The target is the TfoX N-terminal domain-containing protein from Paracoccus.

Target sequence: MVRDPGLEQAIRDDLGDVPALSEKPMFGGLCFLSHGNMICAARQGGAMYRVGKPRYHDALALPGAAPMIHGGREKPGYVWLPDPQLSDDATRARLTGWALECVAALPPKE

Starting nanobody (numbered sequentially, not by an antibody scheme): QLQLQESGPGLVKPSETLSLTCTVSGGSISTRDSVWSWIRQPPGKGLEWIGHINYKGETEYNPSLENRVTISVDTSKNQFSLKLSSVTAADTAVYYCARTTEELVLMFADDYRGQGTLVTVSS

A model of the two together, with the target as the first chain:
Amino acid sequence: MVRDPGLEQAIRDDLGDVPALSEKPMFGGLCFLSHGNMICAARQGGAMYRVGKPRYHDALALPGAAPMIHGGREKPGYVWLPDPQLSDDATRARLTGWALECVAALPPKE
Amino acid sequence: QLQLQESGPGLVKPSETLSLTCTVSGGSISTRDSVWSWIRQPPGKGLEWIGHINYKGETEYNPSLENRVTISVDTSKNQFSLKLSSVTAADTAVYYCARTTEELVLMFADDYRGQGTLVTVSS
């Protein structure tokens, strides 16, 4: 899998003021964290956002948004948004805001 | 620093079982939220996810391989293993073990990966 530097930079720009922001390379992508808690991660083809359970259904209502499936089961609180829809700055801003809301309520992982 | 090292035979005969072990050092295989994966790269092709086992012992396998694959963990040795049965030449690849997290596993992504070991399936 090849990284998508354009998408990574767009997300990095979205996250400019996040407290204790860090990046963690993964093979084929990049994970963004605040105080060690994952906010979102990008790879070729799209990005996953940790919006949390309260915002989950709001996030799924965005055009192109899909649940993350693991072991045949939906993972509430995590949404996938493919590349075409990620070019919409308003959609990324909405997902970013909800993900930051979720992560801010979590204890630091450091 | 977490390190992963693959070990096992580099040559396996067709129809036999490919068996590999990943030894984890610099951290515990039982760490909460950890997920331990096997990945392979056939010659001239992209990476293919084989499967993983999480810290609770729960497994998930690539549907294309699931009838031939078993992943298990040995916490006393800080190791996890791959068995792939009924191999053919198509199973020749560089095999990697990898660590990811409960979140990153959703992306089929890893934050630590071994150096890889070539396994050739040949008579």
């Amino acid at each position: 899998m090849v990284r998508d530097p354009g998408l990574e930079q767009a997300i990095r720009d979205d996250l400019g003021d996040v407290p204790a922001l860090s990046e963690k390379p993964m093979f084929g992508g990049l994970c963004f964290l605040s105080h060690g808690n994952m906010i979102c991660a990008a790879r070729q083809g799209g990005a996953m956002y940790r919006v949390g359970k309260p915002r989950y259904h709001d996030a799924l209502a965005l055009p192109g948004a899909a649940p993350m499936i693991h072991g045949g089961r939906e993972k509430p609180g995590y949404v996938w948004l493919p590349d075409p829809q990620l070019s919409d700055d308003a959609t990324r801003a909405r997902l970013t805001g909800w993900a930051l809301e979720c992560v801010a309520a979590l204890p630091p992982k450091e | 620093q977490l390190q992963l090292q693959e070990s096992g035979p580099g040559l396996v005969k067709p129809s036999e079982t490919l068996s590999l072990t990943c030894t984890v050092s610099g951290g515990s295989i039982s760490t909460r939220d950890s997920v331990w994966s096997w990945i392979r790269q056939p010659p001239g092709k992209g990476l293919e996810w084989i499967g993983h086992i999480n810290y609770k012992g729960e497994t998930e396998y690539n549907p294309s391989l699931e009838n031939r694959v078993t992943i298990s963990v040995d916490t006393s040795k800080n190791q996890f293993s791959l068995k792939l049965s009924s191999v053919t030449a198509a199973d020749t690849a560089v095999y990697y073990c990898a660590r990811t997290t409960e979140e990153l596993v959703l992306m089929f992504a890893d934050d630590y990966r071994g150096q890889g070991t070539l396994v050739t399936v040949s008579s």

All structures and outcomes below were computed rather than measured, and real binding may differ.

The first design carried R99K/D110K/D111G in the binder's CDR3. Arg99 had lain near the like-charged target Lys24, Asp111 had formed a salt bridge with that lysine, and Asp110 had shared a backbone hydrogen bond with target Phe27. Here the mutations lowered predicted binding, and the starting design remained the current lead. The variant could not be placed reliably, perhaps because it lost the salt bridge and added positive charge near Lys24.

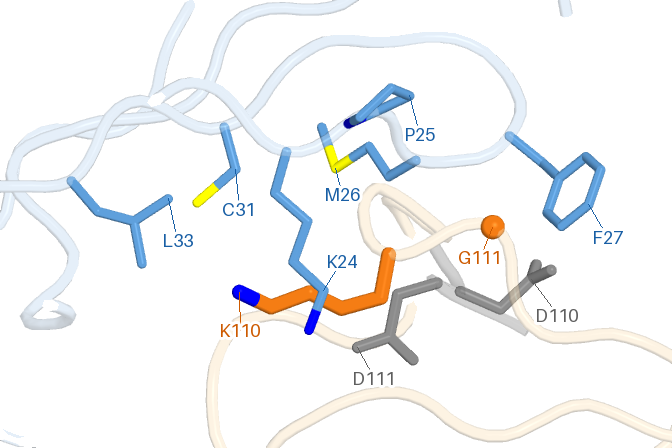
D110K/D111G laid onto the starting pose near target Lys24 and Phe27, with old side chains gray, new ones orange and target residues blue. Here and below, any dashes link polar atoms that lie close in one sampled model; the discussion ignores those that don't recur across predictions.

D110Y changed only the aspartate whose backbone bonded to target Phe27. Under this variant, the modelled interaction was favored, and it became the current lead. Tyr110 kept the bond and rested against Phe27, a nonpolar neighbor that may suit tyrosine better than a carboxylate. Binder Glu103 also gained a hydrogen bond to target Tyr78 and lost its salt bridge with target Lys109.

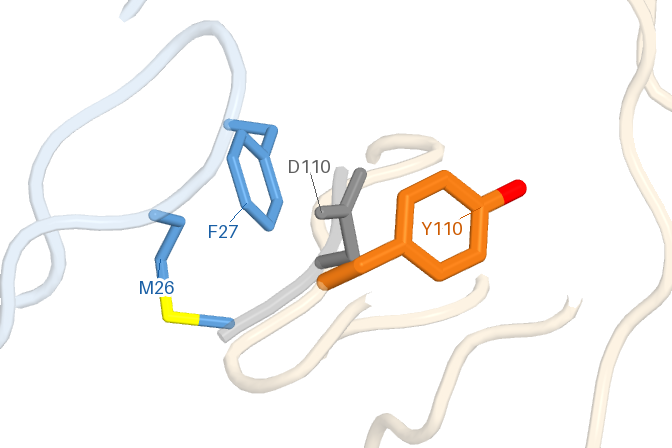
D110Y beside target Met26 and Phe27.

D33Y/M107T replaced Asp33 in CDR1, which grazed target Lys109, and Met107, which nestled against target Ala41, Ala42, Arg43, Met48 and Trp80. The effect on predicted binding was detrimental. No dependable pose emerged. A short, polar threonine probably could not fill the methionine's site, although neither mutation was tested alone.

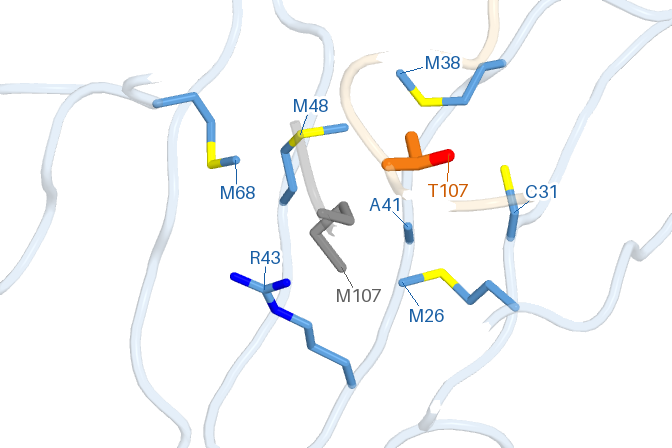
M107T near target Ala41, Arg43 and Met48.

L106F enlarged a leucine that touched target Met48, Met68, His70, Lys75 and Tyr78. With this mutation, the complex was expected to form about as readily, and the lead was retained. The ring reached target Ile69 but left Met48 and Tyr78, while binder Leu104 lost target Cys31, suggesting that packing shifted without improving.

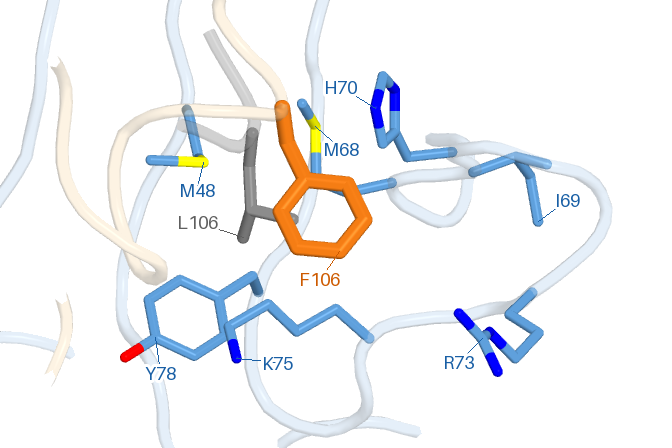
L106F among target Met68, Ile69, His70 and Lys75.

E103V/F108S removed Glu103, which paired with target Arg50 and contacted Met38 and Tyr78, and Phe108, which lay against target His70. This sequence was predicted to bind about as tightly and was not kept. Val103 still met Met38 and Tyr78, while Ser108 only brushed target Met1. The salt bridge and the phenyl ring both seemed dispensable, unless their effects cancelled.

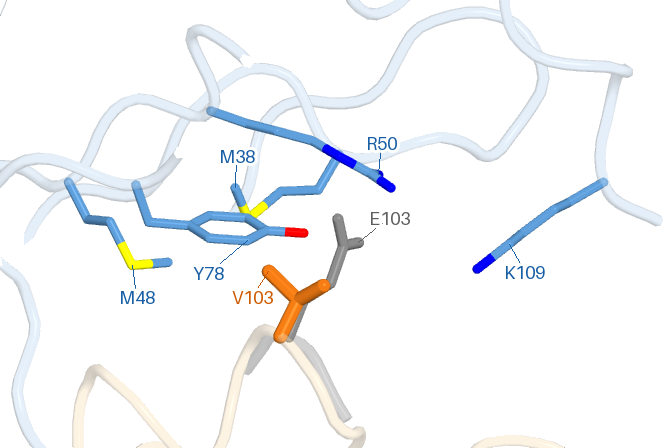
E103V near target Met38, Arg50 and Tyr78.

H52S shortened a CDR2 histidine that leaned on target His70. Here the mutation kept computed binding roughly steady, leaving the lead unchanged. Ser52 made no lasting target contact, so the histidine's contact probably contributed little.

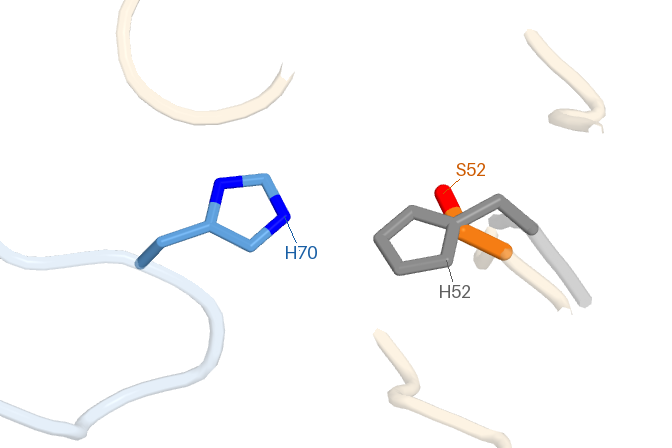
H52S beside target His70.

E103Y/M107F/Y110L altered the glutamate paired with target Arg50, the methionine against target Ala41 and Met48, and the tyrosine on target Phe27. Under this variant, the predicted interaction was strongly disfavored. Its binding geometry was uncertain. A rigid ring may have fitted poorly where flexible Met107 had been, but any of the mutations could have contributed.

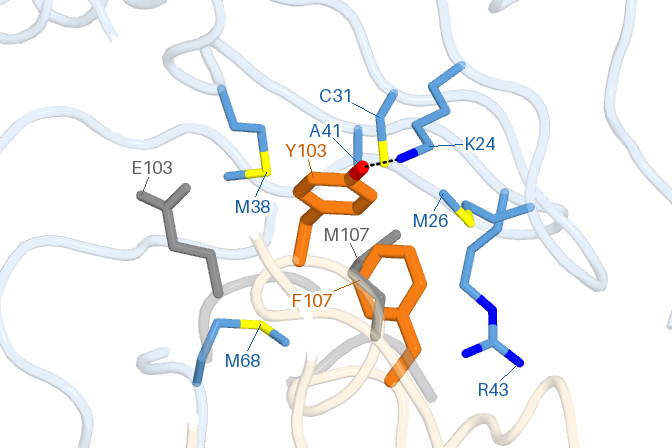
E103Y/M107F near target Met38, Ala41 and Arg43.

F108G/A109L changed neighbors that touched target His70 and Met26, respectively. The effect on predicted binding was highly favorable, and this design became the current lead. Leu109 spanned target Met26, Gly28, Gly29 and Arg43, and binder Met107 gained a backbone hydrogen bond to Arg43. Gly108 scarcely reached target Met1, and binder His52 left His70. Leucine plausibly filled space that alanine had left empty, while glycine may have let the loop adjust.

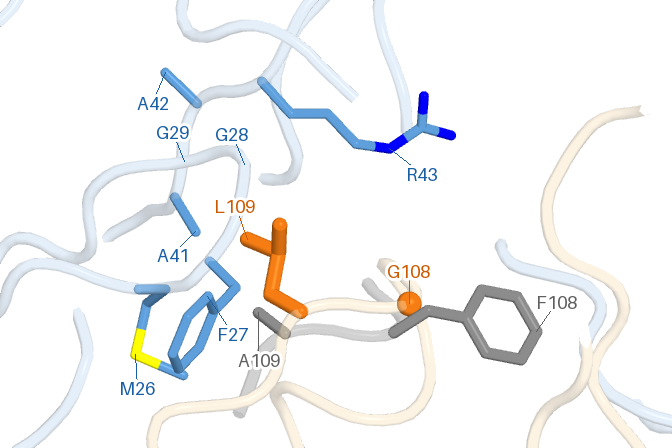
F108G/A109L near target Met26, Gly28, Gly29 and Arg43.

L104V trimmed a leucine seated against target Met26, Cys31 and Met38. With this mutation, the complex was expected to form less readily. Val104 no longer reached Met38. Binder Glu103 exchanged its contacts with target Tyr78 for a salt bridge to target Lys109, and binder Val105 lost target His70. This hydrophobic patch appeared to prefer leucine's shape.

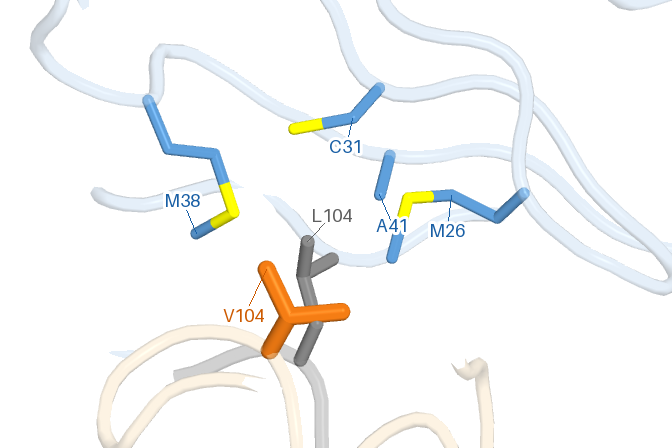
L104V against target Met26, Cys31 and Met38.

D33Q/Y110M/D111F replaced the aspartates paired with target Lys109 and Lys24, along with Tyr110, whose only steady contact was now its backbone bond to target Phe27. This sequence was predicted to bind much more loosely. Gln33 hardly met Lys109, Met110 kept the bond and touched Phe27, and Phe111 lay against target Lys24 and Met26. Losing both salt bridges was a plausible cause, as was losing the tyrosine.

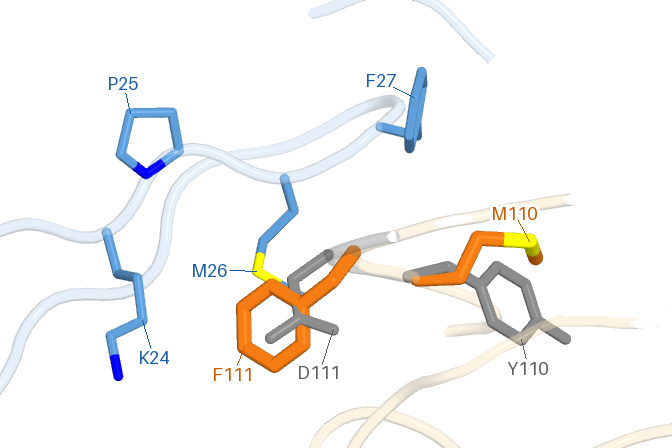
Y110M/D111F near target Lys24, Met26 and Phe27.

E60N/V105Q/G108Q changed Glu60 in CDR2, then paired with target Arg73, together with Val105 on target His70 and Gly108 near target Met1. Here the mutations raised predicted binding and were carried into the current lead. Gln105 stayed on His70, whereas Asn60 only skimmed target His70 and Gly71, and Gln108 grazed target Met1 and Phe27. These contacts did not explain the gain.

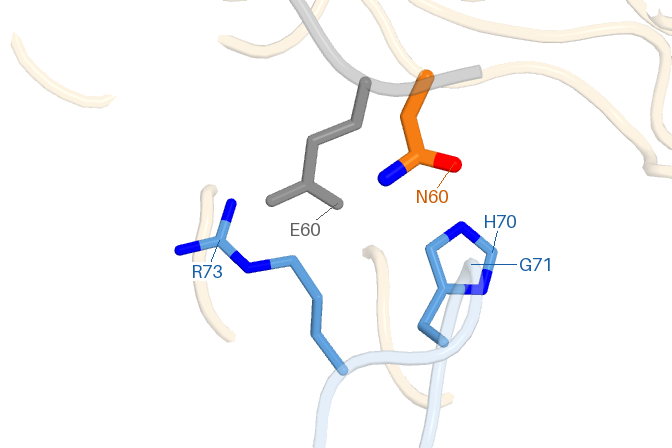
E60N near target His70, Gly71 and Arg73.

T100P replaced a CDR3 threonine in marginal contact with target Met26. Under this variant, the modelled interaction was strongly disfavored. Pro100 made no steady target contact. Binder Leu104 and Met107 lost target Met38 and Met68, respectively, although framework Leu47 reached target Phe27. Proline restricts the backbone and lacks an amide hydrogen, so it may have distorted the loop.

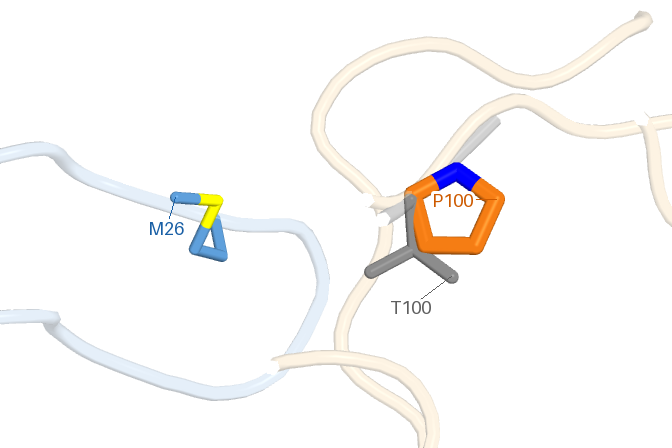
T100P beside target Met26.

E103Q/L106Y neutralized the partner of target Arg50 and enlarged the leucine touching target Met48, Met68, Lys75 and Tyr78. The effect on predicted binding was about neutral, and the lead stood. Gln103 lost the salt bridge but kept the hydrogen bond to Tyr78, again suggesting that the charge was not essential. Tyr106 traded Met48 and Tyr78 for target Ile69 and His70. Binder Trp49, Asn60 and Gln108 gained contacts along the same target loop, without net benefit.

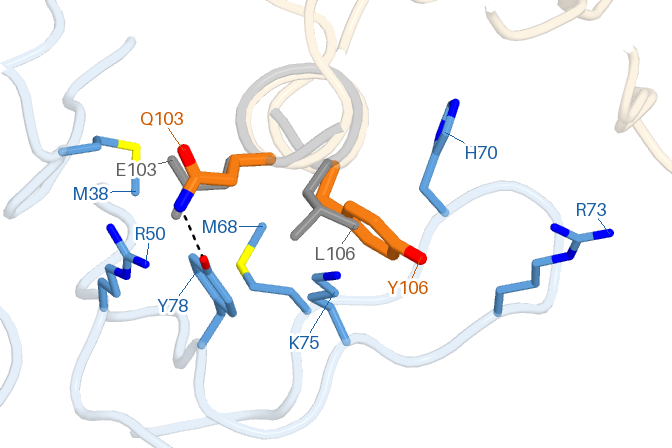
E103Q/L106Y near target Arg50, Met68, His70 and Tyr78.

L104I put an isomer in place of the leucine on target Met26, Cys31 and Met38. With this mutation, the complex was expected to form less readily. Ile104 retained those partners, but binder Met107 lost target Met68. As with valine, branching next to the backbone may have compromised the fit.

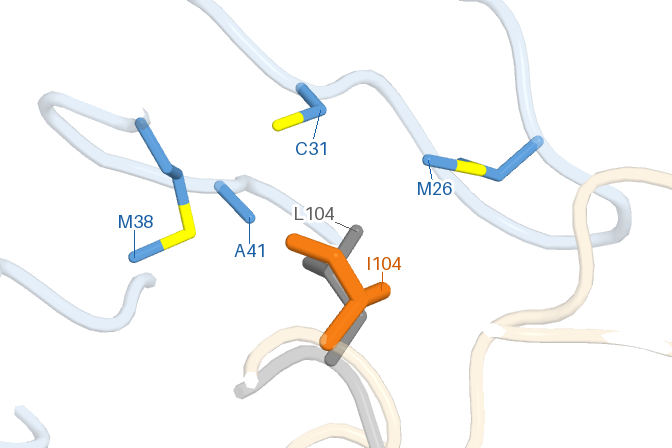
L104I against target Met26, Cys31 and Met38.

Y110W enlarged the residue whose backbone bonded to target Phe27. The sequence containing it was predicted to bind far more loosely. Trp110 kept the bond and added packing against Phe27, as did binder Leu47, but binder Leu104 lost target Met38 and binder Leu109 lost target Arg43. The bulkier ring may have displaced the rest of the loop.

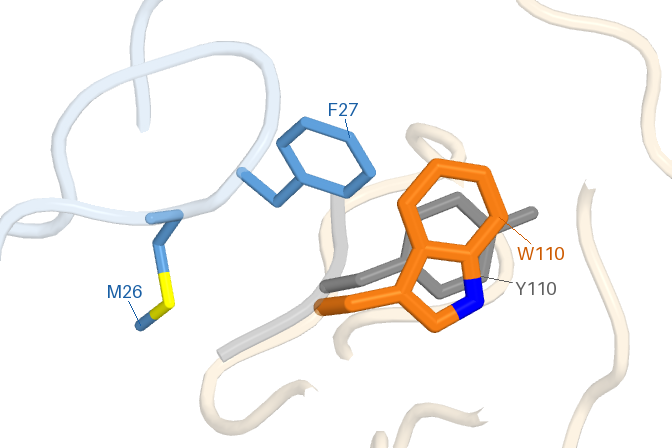
Y110W beside target Met26 and Phe27.

T100W/Y110I changed the threonine bordering target Met26 and the tyrosine bonded to target Phe27. Here the pair sharply lowered computed binding. Trp100 found no stable target partner, while Ile110 kept the bond and lay against Phe27. Binder Leu104 and Met107 lost the same contacts as with T100P, hinting at a similar loop disturbance, though either mutation could have caused it.

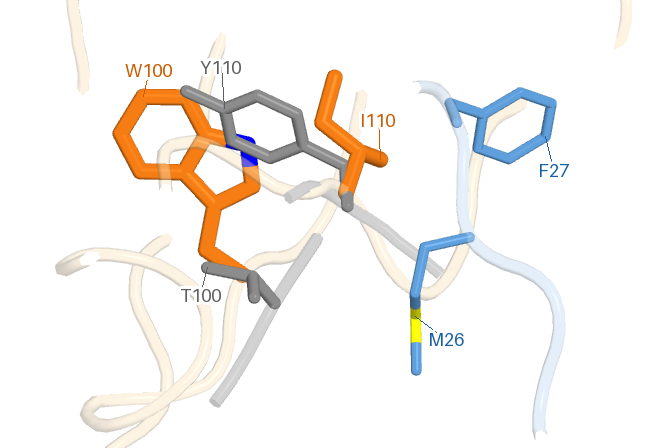
T100W/Y110I near target Met26 and Phe27.

The best design overall carried E60N/V105Q/F108Q/A109L/D110Y relative to the start. Its interface was modelled with confidence, and it was predicted to bind far better than the starting nanobody.

Final sequence: QLQLQESGPGLVKPSETLSLTCTVSGGSISTRDSVWSWIRQPPGKGLEWIGHINYKGETNYNPSLENRVTISVDTSKNQFSLKLSSVTAADTAVYYCARTTEELQLMQLYDYRGQGTLVTVSS

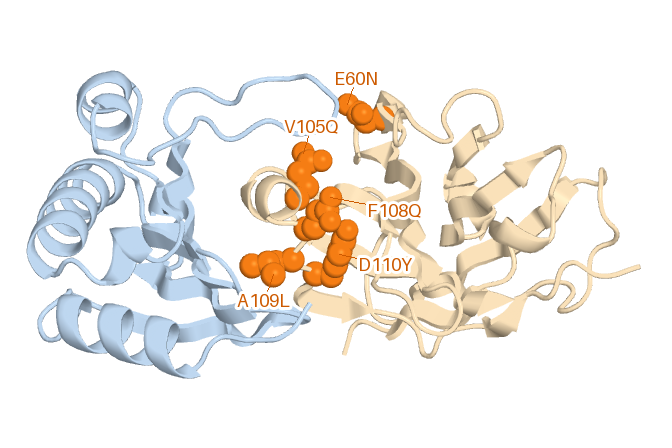
The final complex, with the target pale blue, the binder pale orange and side chains that differ from the start as orange spheres.

Overall, the predictions favored a CDR3 that fitted hydrophobic side chains of the appropriate shape onto the target's methionine-rich strands. Binder Leu104 covered target Met26, Cys31 and Met38, and binder Met107 extended across target Ala41 to Arg43, Met48 and Trp80. Binder Leu109 lay over target Met26, Gly28 and Gly29. Support for positions 107 and 109 came only from combined mutations. Beside target Phe27, binder position 110 supplied a backbone hydrogen bond and did better with tyrosine than with aspartate or tryptophan. Binder Asp111 complemented target Lys24, and both combinations that removed it fared worse.

Binder position 52 tolerated serine, position 106 accepted aromatic rings, and position 103 accepted uncharged valine or glutamine in combined designs. The predictions argued against β-branched residues at 104, proline at 100 and tryptophan at 110. Less directly, they disfavored bulk at 100, replacing Met107 and removing the negative charge facing target Lys24. Extra packing on target Phe27 brought no predicted benefit when the rest of the loop lost contacts.